Scientist: The target is a SAM-dependent methyltransferase from Vibrionales, or possibly one domain of it: MVTDNFFYNAELYRDYSELVIERQMRGSDLLICCLDTGQYYDSFSLAMLHSYYEQKTEMISSGFCRIMSLVDNNSFRKINCKGNFKERLFSNTRGELAEYLESNKVKMKNSHFSINRKIENKITFNNFDHVNFNQYNSRLDAIVIASLTNEYHDIVRKYAQDILIPGGHVFICDNSHALELKGMRCLKKGVYVRV

The starting binder is a nanobody: QVQLVESGGGLVQAGGSLRLSCTASGRSISGFVMAWFRQAPGKERDRVSAISKTGSYTWYHDSVKGRFTISRDNAKNTVYLQMNSLKPEDTAVYYCAALGLSPENPLDLELYWGQGTQVTVSS

Structure prediction before any mutation:
């Protein structure tokens, strides 16, 4: 499954939102890793969601989210870290979040748009061939893989149990039903917690 | 829709205790993070305490930690704030809040507020 619109994997984003609501009570900042495609729909979806949630809940929580967006080296070199999005006939979201997304589009030529820099600034872009995962030992609150990509499953298998905090989560698209992650407890299909 | 109604406020002498209640109608609070806020005269609304959906995690503002206790009873659709060792600076209107996901648009947050209950602590 290749993400080609914002919030493409609706069930994954719903599961993720339940974590965010629980974590906002803790008042801590969140450090999230998104393994993304070269179009960056998932990283910007996460940034949009968190920006909307932070605005809506500023009376309840003061925590901020930072997103590390990781792509393969070819995708990273090709796009150079900036989203350039084509207008689509329909959205994978409705309601207040959809209105928030629309209000944060910055019009570009040829029916394309970028996203408001305040939201983009939640994202640090890198490639996973360059990243030293050892620097993130027990520092990440979550890893999000909304696209179905076998290479990303291997990265999660290798690193997740080490780079997540205890109680940190993996949210992952998994059509195979065969994914096992050592050091993690499966809460439901595609949702794992570090023990 | 969710309606929140606070009760249990009143006038109390410094050092005294009150228990606030917030009862919800419309939907079960089991799907909501619940919180208490307060607003003193001439000040902005400030966070007091919060409790997770299951009650497994609680949070307290430093100014009330050790004196206030938040709890919930999902069967009674009610959240409580036990306030002990009250001080004049605790004088405020106390508001109950509920935070959850919209059943109609599940990525949208729903934030509901009660109308408030007055707490006055005399010296």
């Amino acid at each position: 499954m290749v993400t080609d619109n914002f919030f493409y994997n609706a069930e994954l984003y719903r599961d993720y939102s339940e974590l965010v609501i629980e974590r906002q009570m803790r008042g801590s900042d969140l450090l999230i890793c998104c393994l993304d495609t070269g179009q960056y729909y998932d990283s910007f979806s996460l940034a949009m969601l968190h920006s909307y949630y932070e605005q809506k809940t500023e009376m309840i929580s003061s925590g901020f989210c930072r997103i590390m967006s990781l792509v393969d080296n070819n995708s990273f070199r090709k796009i150079n870290c900036k989203g350039n999005f084509k207008e689509r006939l329909f959205s994978n979201t409705r309601g207040e979040l959809a209105e928030y997304l629309e209000s944060n589009k910055v019009k570009m030529k040829n029916s394309h748009f970028s996203i408001n820099r305040k939201i983009e600034n939640k994202i640090t872009f890198n490639n996973f061939d360059h990243v030293n995962f050892n620097q993130y030992n027990s520092r990440l609150d979550a890893i999000v893989i909304a696209s179905l990509t076998n290479e990303y499953h291997d990265i999660v298998r290798k690193y997740a149990q080490d780079i997540l905090i205890p109680g940190g989560h993996v949210f992952i698209c998994d059509n195979s039903h065969a994914l096992e992650l050592k050091g993690m407890r499966c809460l439901k299909k595609g949702v794992y917690v570090r023990v | 829709q969710v309606q929140l109604v606070e009760s249990g406020g009143g006038l109390v002498q410094a050092g005294g205790s009150l228990r606030l209640s917030c009862t919800a109608s419309g939907r079960s609070i089991s799907g909501f993070v619940m919180a208490w806020f307060r607003q003193a005269p001439g000040k902005e609304r400030d966070r007091v305490s919060a409790i997770s959906k299951t009650g497994s995690y609680t949070w307290y503002h430093d100014s009330v930690k050790g004196r206030f206790t938040i709890s919930r009873d999902n069967a009674k659709n009610t959240v409580y704030l036990q306030m002990n060792s009250l001080k004049p600076e605790d004088t405020a209107v106390y508001y109950c809040a509920a935070l959850g996901l919209s059943p109609e648009n599940p990525l949208d947050l729903e934030l509901y507020w009660g109308q408030g209950t007055q707490v006055t602590v005399s010296s």

How does it sit?

Colleague: All structures and binding changes here are computational predictions, unconfirmed by measurement. Numbering runs sequentially along each chain, without an antibody scheme. The binder's V33, A50 and Y57 gather around M25 on a target helix, while its K53 forms a salt bridge with target E18. Framework residues F37, R45 and R47 meet the target loop around M59. In CDR3, L99 lies against target T57 and I60, L107 against F7, Y13 and L97, and L109 against Y53 and K56. Binder D108 hydrogen-bonds to the target backbone at E96 and L97.

Scientist: That is our template, the design each round edits and is compared with. Is L99N+L109D predicted to be a downgrade?

Colleague: Yes, a large one, and the model cannot place the variant with confidence. Both CDR3 leucines become shorter and polar. Losing their hydrophobic packing probably matters, and burying an aspartate is costly, but the two effects cannot be separated.

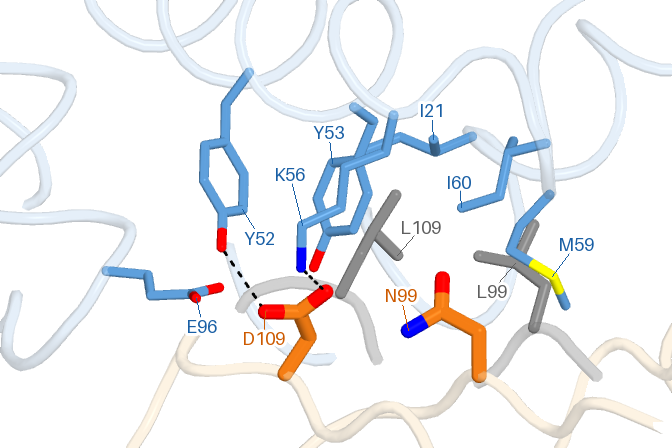
L109D and L99N near target Y53, K56 and I60, with old side chains gray, new ones orange and target residues blue. Each close-up shows one of several predicted models, with close polar atoms joined by dashes; the description keeps to bonds found in a majority of the models.

Scientist: True or false: Y57W+L99Y+L107F is expected to bind less tightly than the template.

Colleague: True, predicted binding is weaker. In CDR2, W57 adds target E22 to its neighbours. F107 reaches further, to target A10, R14 and T93, while Y99 trades target T57 and I60 for I21 and M25. Larger rings touch more surface, so the contacts alone don't explain the loss.

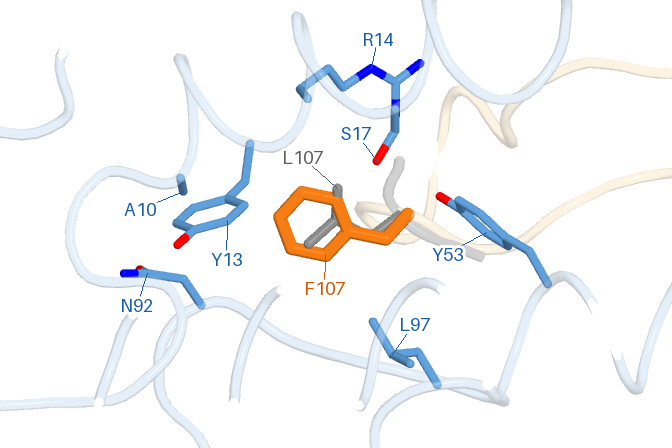
L107F among target A10, Y13, R14, Y53 and L97.

Scientist: Consider I51V+L99F. Does it raise, lower or preserve predicted binding?

Colleague: Preserves it, so the template stays. Binder I51 only grazes target M25, and valine makes no lasting contact. F99 keeps target I60 and exchanges T57 for M25, suggesting that this site accepts another purely hydrophobic side chain.

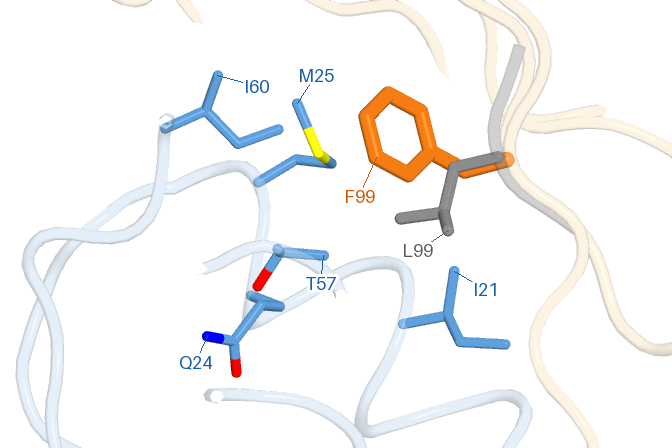
L99F beside target M25, T57 and I60.

Scientist: Should we expect V33A+D108K+L109I to be a downgrade?

Colleague: No, a lateral move in the model, and we don't adopt it. In CDR1, A33 keeps target M25 but loses I21. K108 gives up the aspartate's hydrogen bonds. I109 stays against target Y53 and K56 and adds I21, though its backbone bond to Y52 goes. New bonds from binder R47 and N105 to the target backbone may compensate.

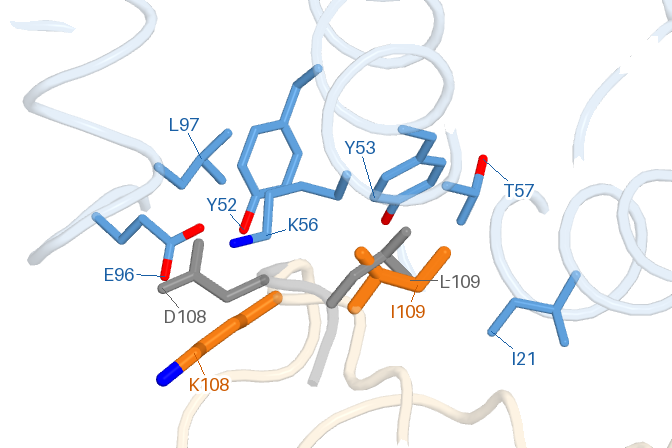
L109I and D108K near target Y52, Y53, K56 and E96.

Scientist: True or false: I51R+G100T+D108Y weakens predicted binding.

Colleague: True, it weakens it. Neither R51 nor T100 holds a target contact. Y108 bonds to the target backbone at R94 and G95, in place of E96 and L97. Threonine might restrict a CDR3 conformation that glycine allows, but no single edit can be blamed.

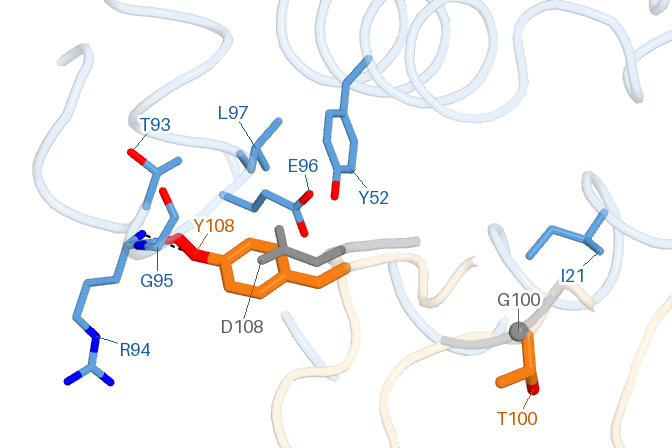
D108Y and G100T with target I21, R94, G95 and L97.

Scientist: What does L101K+D108A do to predicted binding?

Colleague: Lowers it sharply. Binder L101 rests on target S17 and E18; lysine adds a salt bridge to E18 and hydrogen bonds to S17 and the R14 backbone. A108 loses the aspartate's bonds, but so does K108 in a variant that holds level. Perhaps the new polar contacts don't repay the cost of stripping water from lysine.

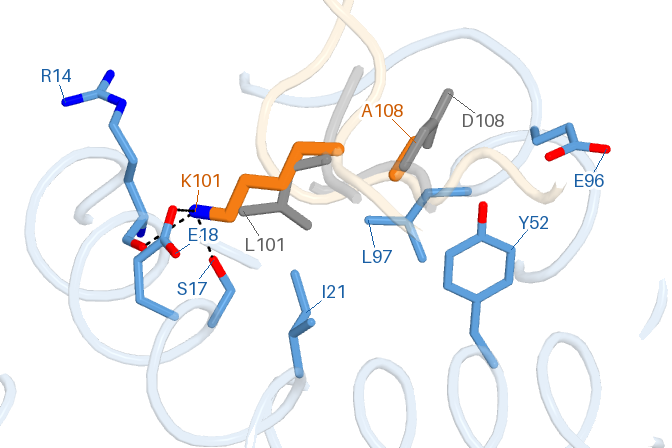
L101K and D108A with target R14, S17, E18 and L97.

Scientist: Does the model count P106Y+D108I as a downgrade?

Colleague: No, essentially a tie, and the template stands. In CDR3, Y106 keeps target R14 and adds A10. I108 lies against target E96 and L97 without the hydrogen bonds, and binder L109 loses its bond to Y52. Added packing may offset those losses; the aspartate appears replaceable.

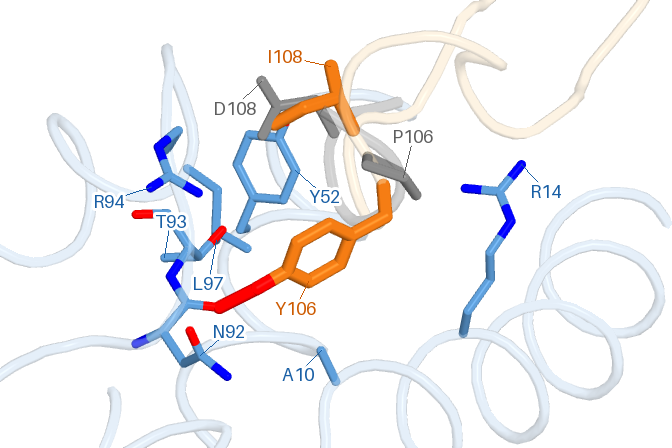
D108I and P106Y near target A10, R14 and L97.

Scientist: True or false: S52F+K53N is predicted to bind less tightly.

Colleague: False; predicted binding is tighter, and this becomes the template. In CDR2, S52 only brushes the target, whereas phenylalanine lies against target E22 and R26. N53 gives up the salt bridge to E18, and binder F37 gains target M25. The ring may contribute by covering the aliphatic parts of those charged side chains, though neither edit is tested alone.

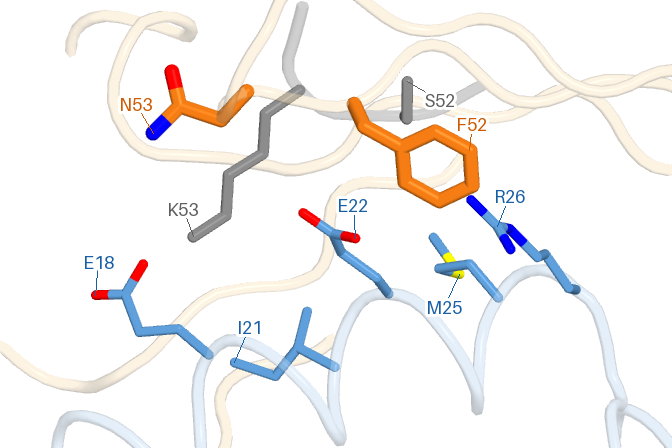
S52F and K53N facing target E18, E22 and R26.

Scientist: Consider T54S+A97Q. Does predicted binding rise, fall or hold?

Colleague: It falls steeply. Binder T54, in CDR2, hydrogen-bonds to target E22, and serine loses that bond despite keeping a hydroxyl. Q97, like alanine, hardly reaches target M25. Binder A35 also loses M25, and F37 and R47 lose their hold on target I60, suggesting a wider disturbance in how the nanobody sits.

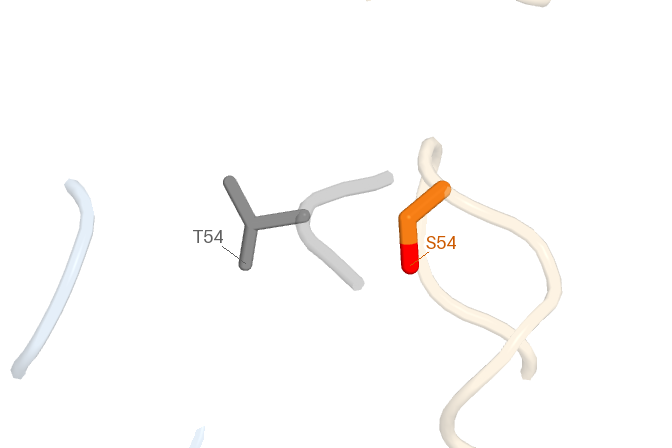
T54S, with the old binder laid onto the new pose and no target residue close enough to draw.

Scientist: Would G31S+Y57K be a predicted downgrade?

Colleague: No, an upgrade in the model, and both edits carry forward. Binder Y57 has no stable contact in this template, while lysine forms a salt bridge with target E22, despite the like charge of R26 nearby. That pairing may help. Position 31 in CDR1 stays off the target, although an indirect effect is possible.

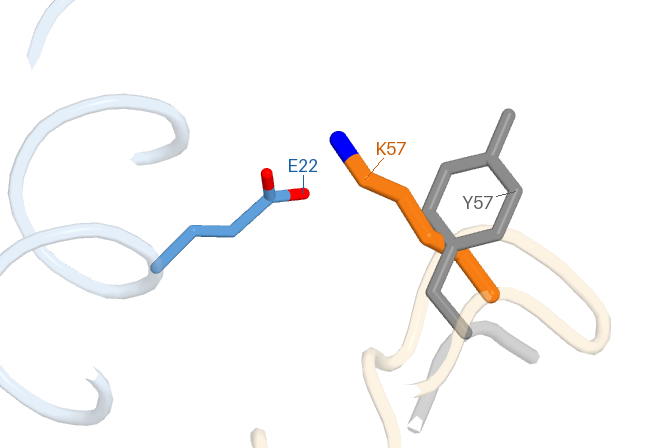
Y57K beside target E22.

Scientist: True or false: V33S+M34V+S56G is expected to loosen binding.

Colleague: False; predicted binding is roughly equal, so the template remains. S33 keeps target M25 and releases I21, as alanine does. V34 just grazes M25, and position 56 stays clear. Binder L99 gains target T57 while F37 and R47 lose their packing on M25, plausibly an even trade.

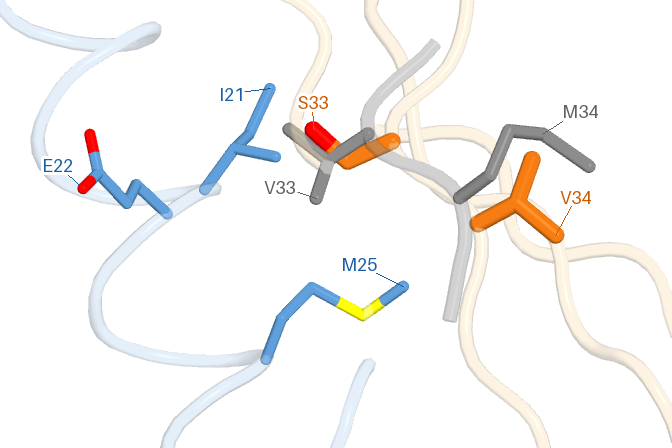
V33S and M34V near target I21, E22 and M25.

Scientist: Does F52L+N53R+L109T raise, lower or preserve predicted binding?

Colleague: Lowers it greatly. L52 keeps target E22 but loses R26, and R53 restores a salt bridge to E18. T109 retains target Y53 but loses packing on I21 and K56, and its backbone bond moves from Y52 to K56. Since isoleucine is tolerated there, threonine may be too small and polar, though the other edits could contribute.

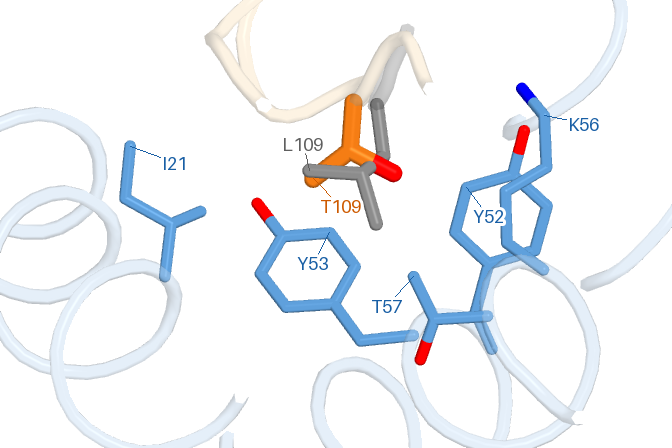
L109T among target I21, Y52, Y53 and K56.

Scientist: Should V33S+F52S+S56G be considered a downgrade in the predictions?

Colleague: No, it is a predicted upgrade and the new template. S33 again keeps only target M25, and G56 makes no contact. Back as serine, position 52 loses target R26 and just skims E22, so the ring is dispensable here. Binder A50 gains target M25 and L99 gains T57. Smaller side chains may let the helix settle closer, but V33S and S56G also appear in the previous tie, so the combination seems to matter.

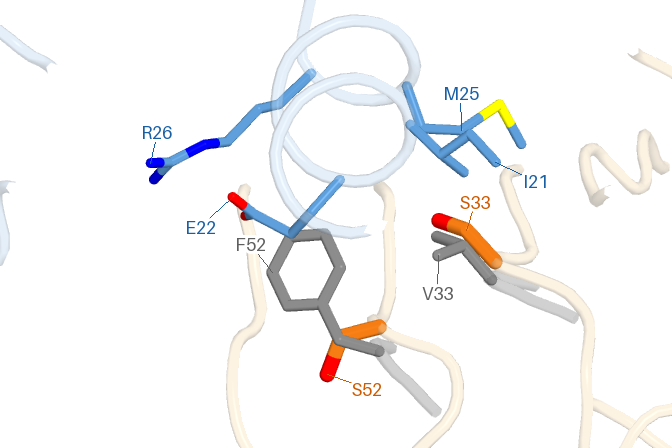
V33S and F52S facing target I21, E22, M25 and R26.

Scientist: True or false: N53L+A98K+P106R gives weaker predicted binding.

Colleague: True, much weaker, with no reliable placement on the target. In the template, binder N53 and A98 sit at the fringes of target E18 and M25, and P106 lies against R14. Arginine could repel R14, and lysine could put a charge near hydrophobic M25, but both ideas are conjecture.

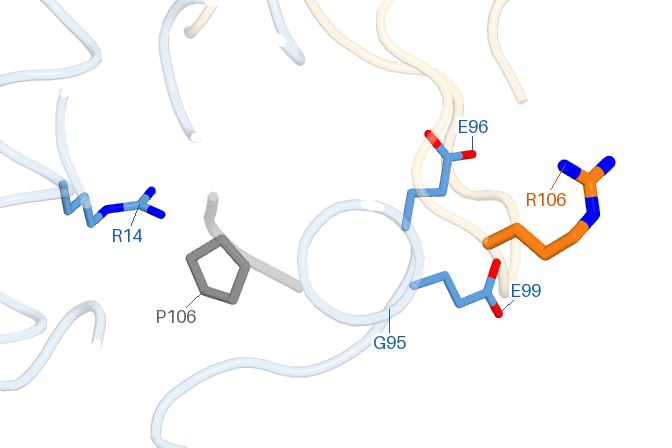
P106R near target R14 and E96, with the variant laid onto the earlier design's pose.

Scientist: Consider S33L+L99Q. Which way does predicted binding go?

Colleague: Far down. L33 regains target I21 alongside M25, but Q99 keeps only I21, losing M25 and T57. As with asparagine earlier, an amide probably suits this hydrophobic site poorly. The larger residue at 33 may share the cost.

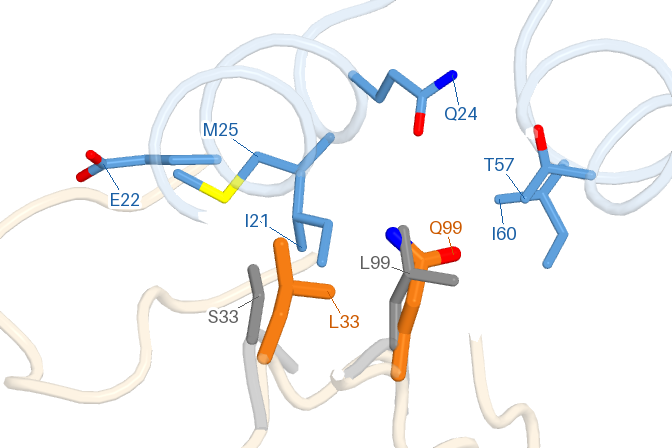
L99Q and S33L around target I21, M25, T57 and I60.

Scientist: Is S33P+K57Y+L111F expected to be a downgrade?

Colleague: Yes, a large predicted drop. P33 touches target I21 and M25, but proline may strain CDR1. Y57 lies against target R26, replacing a lysine that now only brushes E22. In CDR3, F111 loses the leucine's packing on target M59 and makes only glancing contacts. Any of these could matter.

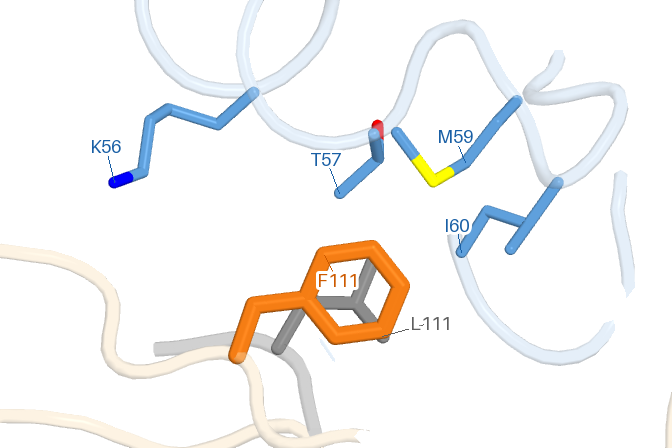
L111F near target K56, T57, M59 and I60.

Scientist: True or false: W59Q+L109Y is predicted to bind less tightly.

Colleague: True, far less tightly in the model, and the pose is uncertain. Glutamine removes the CDR2 ring that covers target R26. Tyrosine may be too bulky for the leucine's place between target I21 and Y53, though the edits aren't separated.

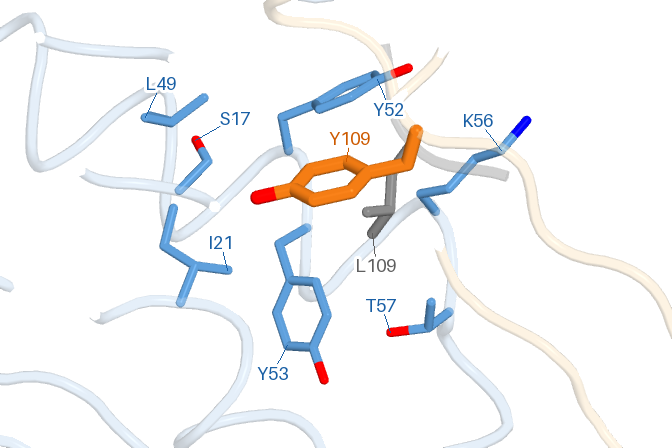
L109Y among target I21, Y52, Y53 and K56.

Scientist: Which design is best overall?

Colleague: The current template, which differs from the start by G31S+V33S+K53N+S56G+Y57K. It is predicted to bind far better, with a confidently modelled interface: QVQLVESGGGLVQAGGSLRLSCTASGRSISSFSMAWFRQAPGKERDRVSAISNTGGKTWYHDSVKGRFTISRDNAKNTVYLQMNSLKPEDTAVYYCAALGLSPENPLDLELYWGQGTQVTVSS

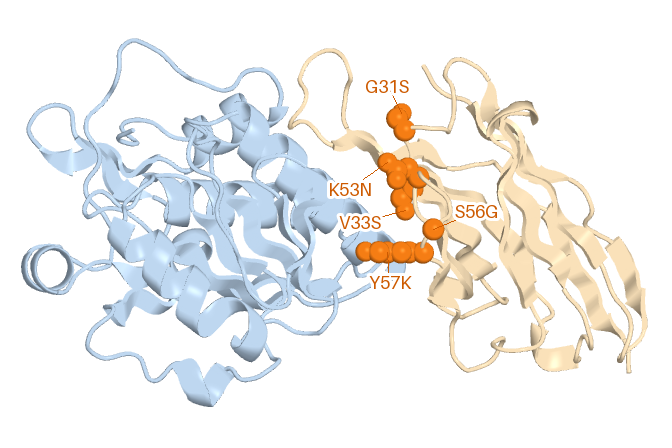
The final complex, with the target pale blue, the binder pale orange and side chains that differ from the start as orange spheres.

Scientist: What does this target want from a binder?

Colleague: The predictions favor hydrophobic coverage of target I21 and M25, with small binder residues at 33, 35 and 50 around M25. In CDR3, they favor leucine at 99 and 109, with phenylalanine tolerated at 99 and isoleucine at 109. Binder L101 covers target S17 and I21, and L107 sits among F7, Y13, R14 and L97. The binder's F37, L111 and W113 cover the target's M59 and I60 loop, W59 covers R26, and R47 bonds to the target backbone. D108 bonds to the backbone too, but allows some substitution.

They lean against polar residues at binder positions 99 and 109, tyrosine at either, and added positive charge at 98, 101 or 106. A new salt bridge to target E18 does not ensure a predicted gain. Because every round combines edits, these preferences remain inferences.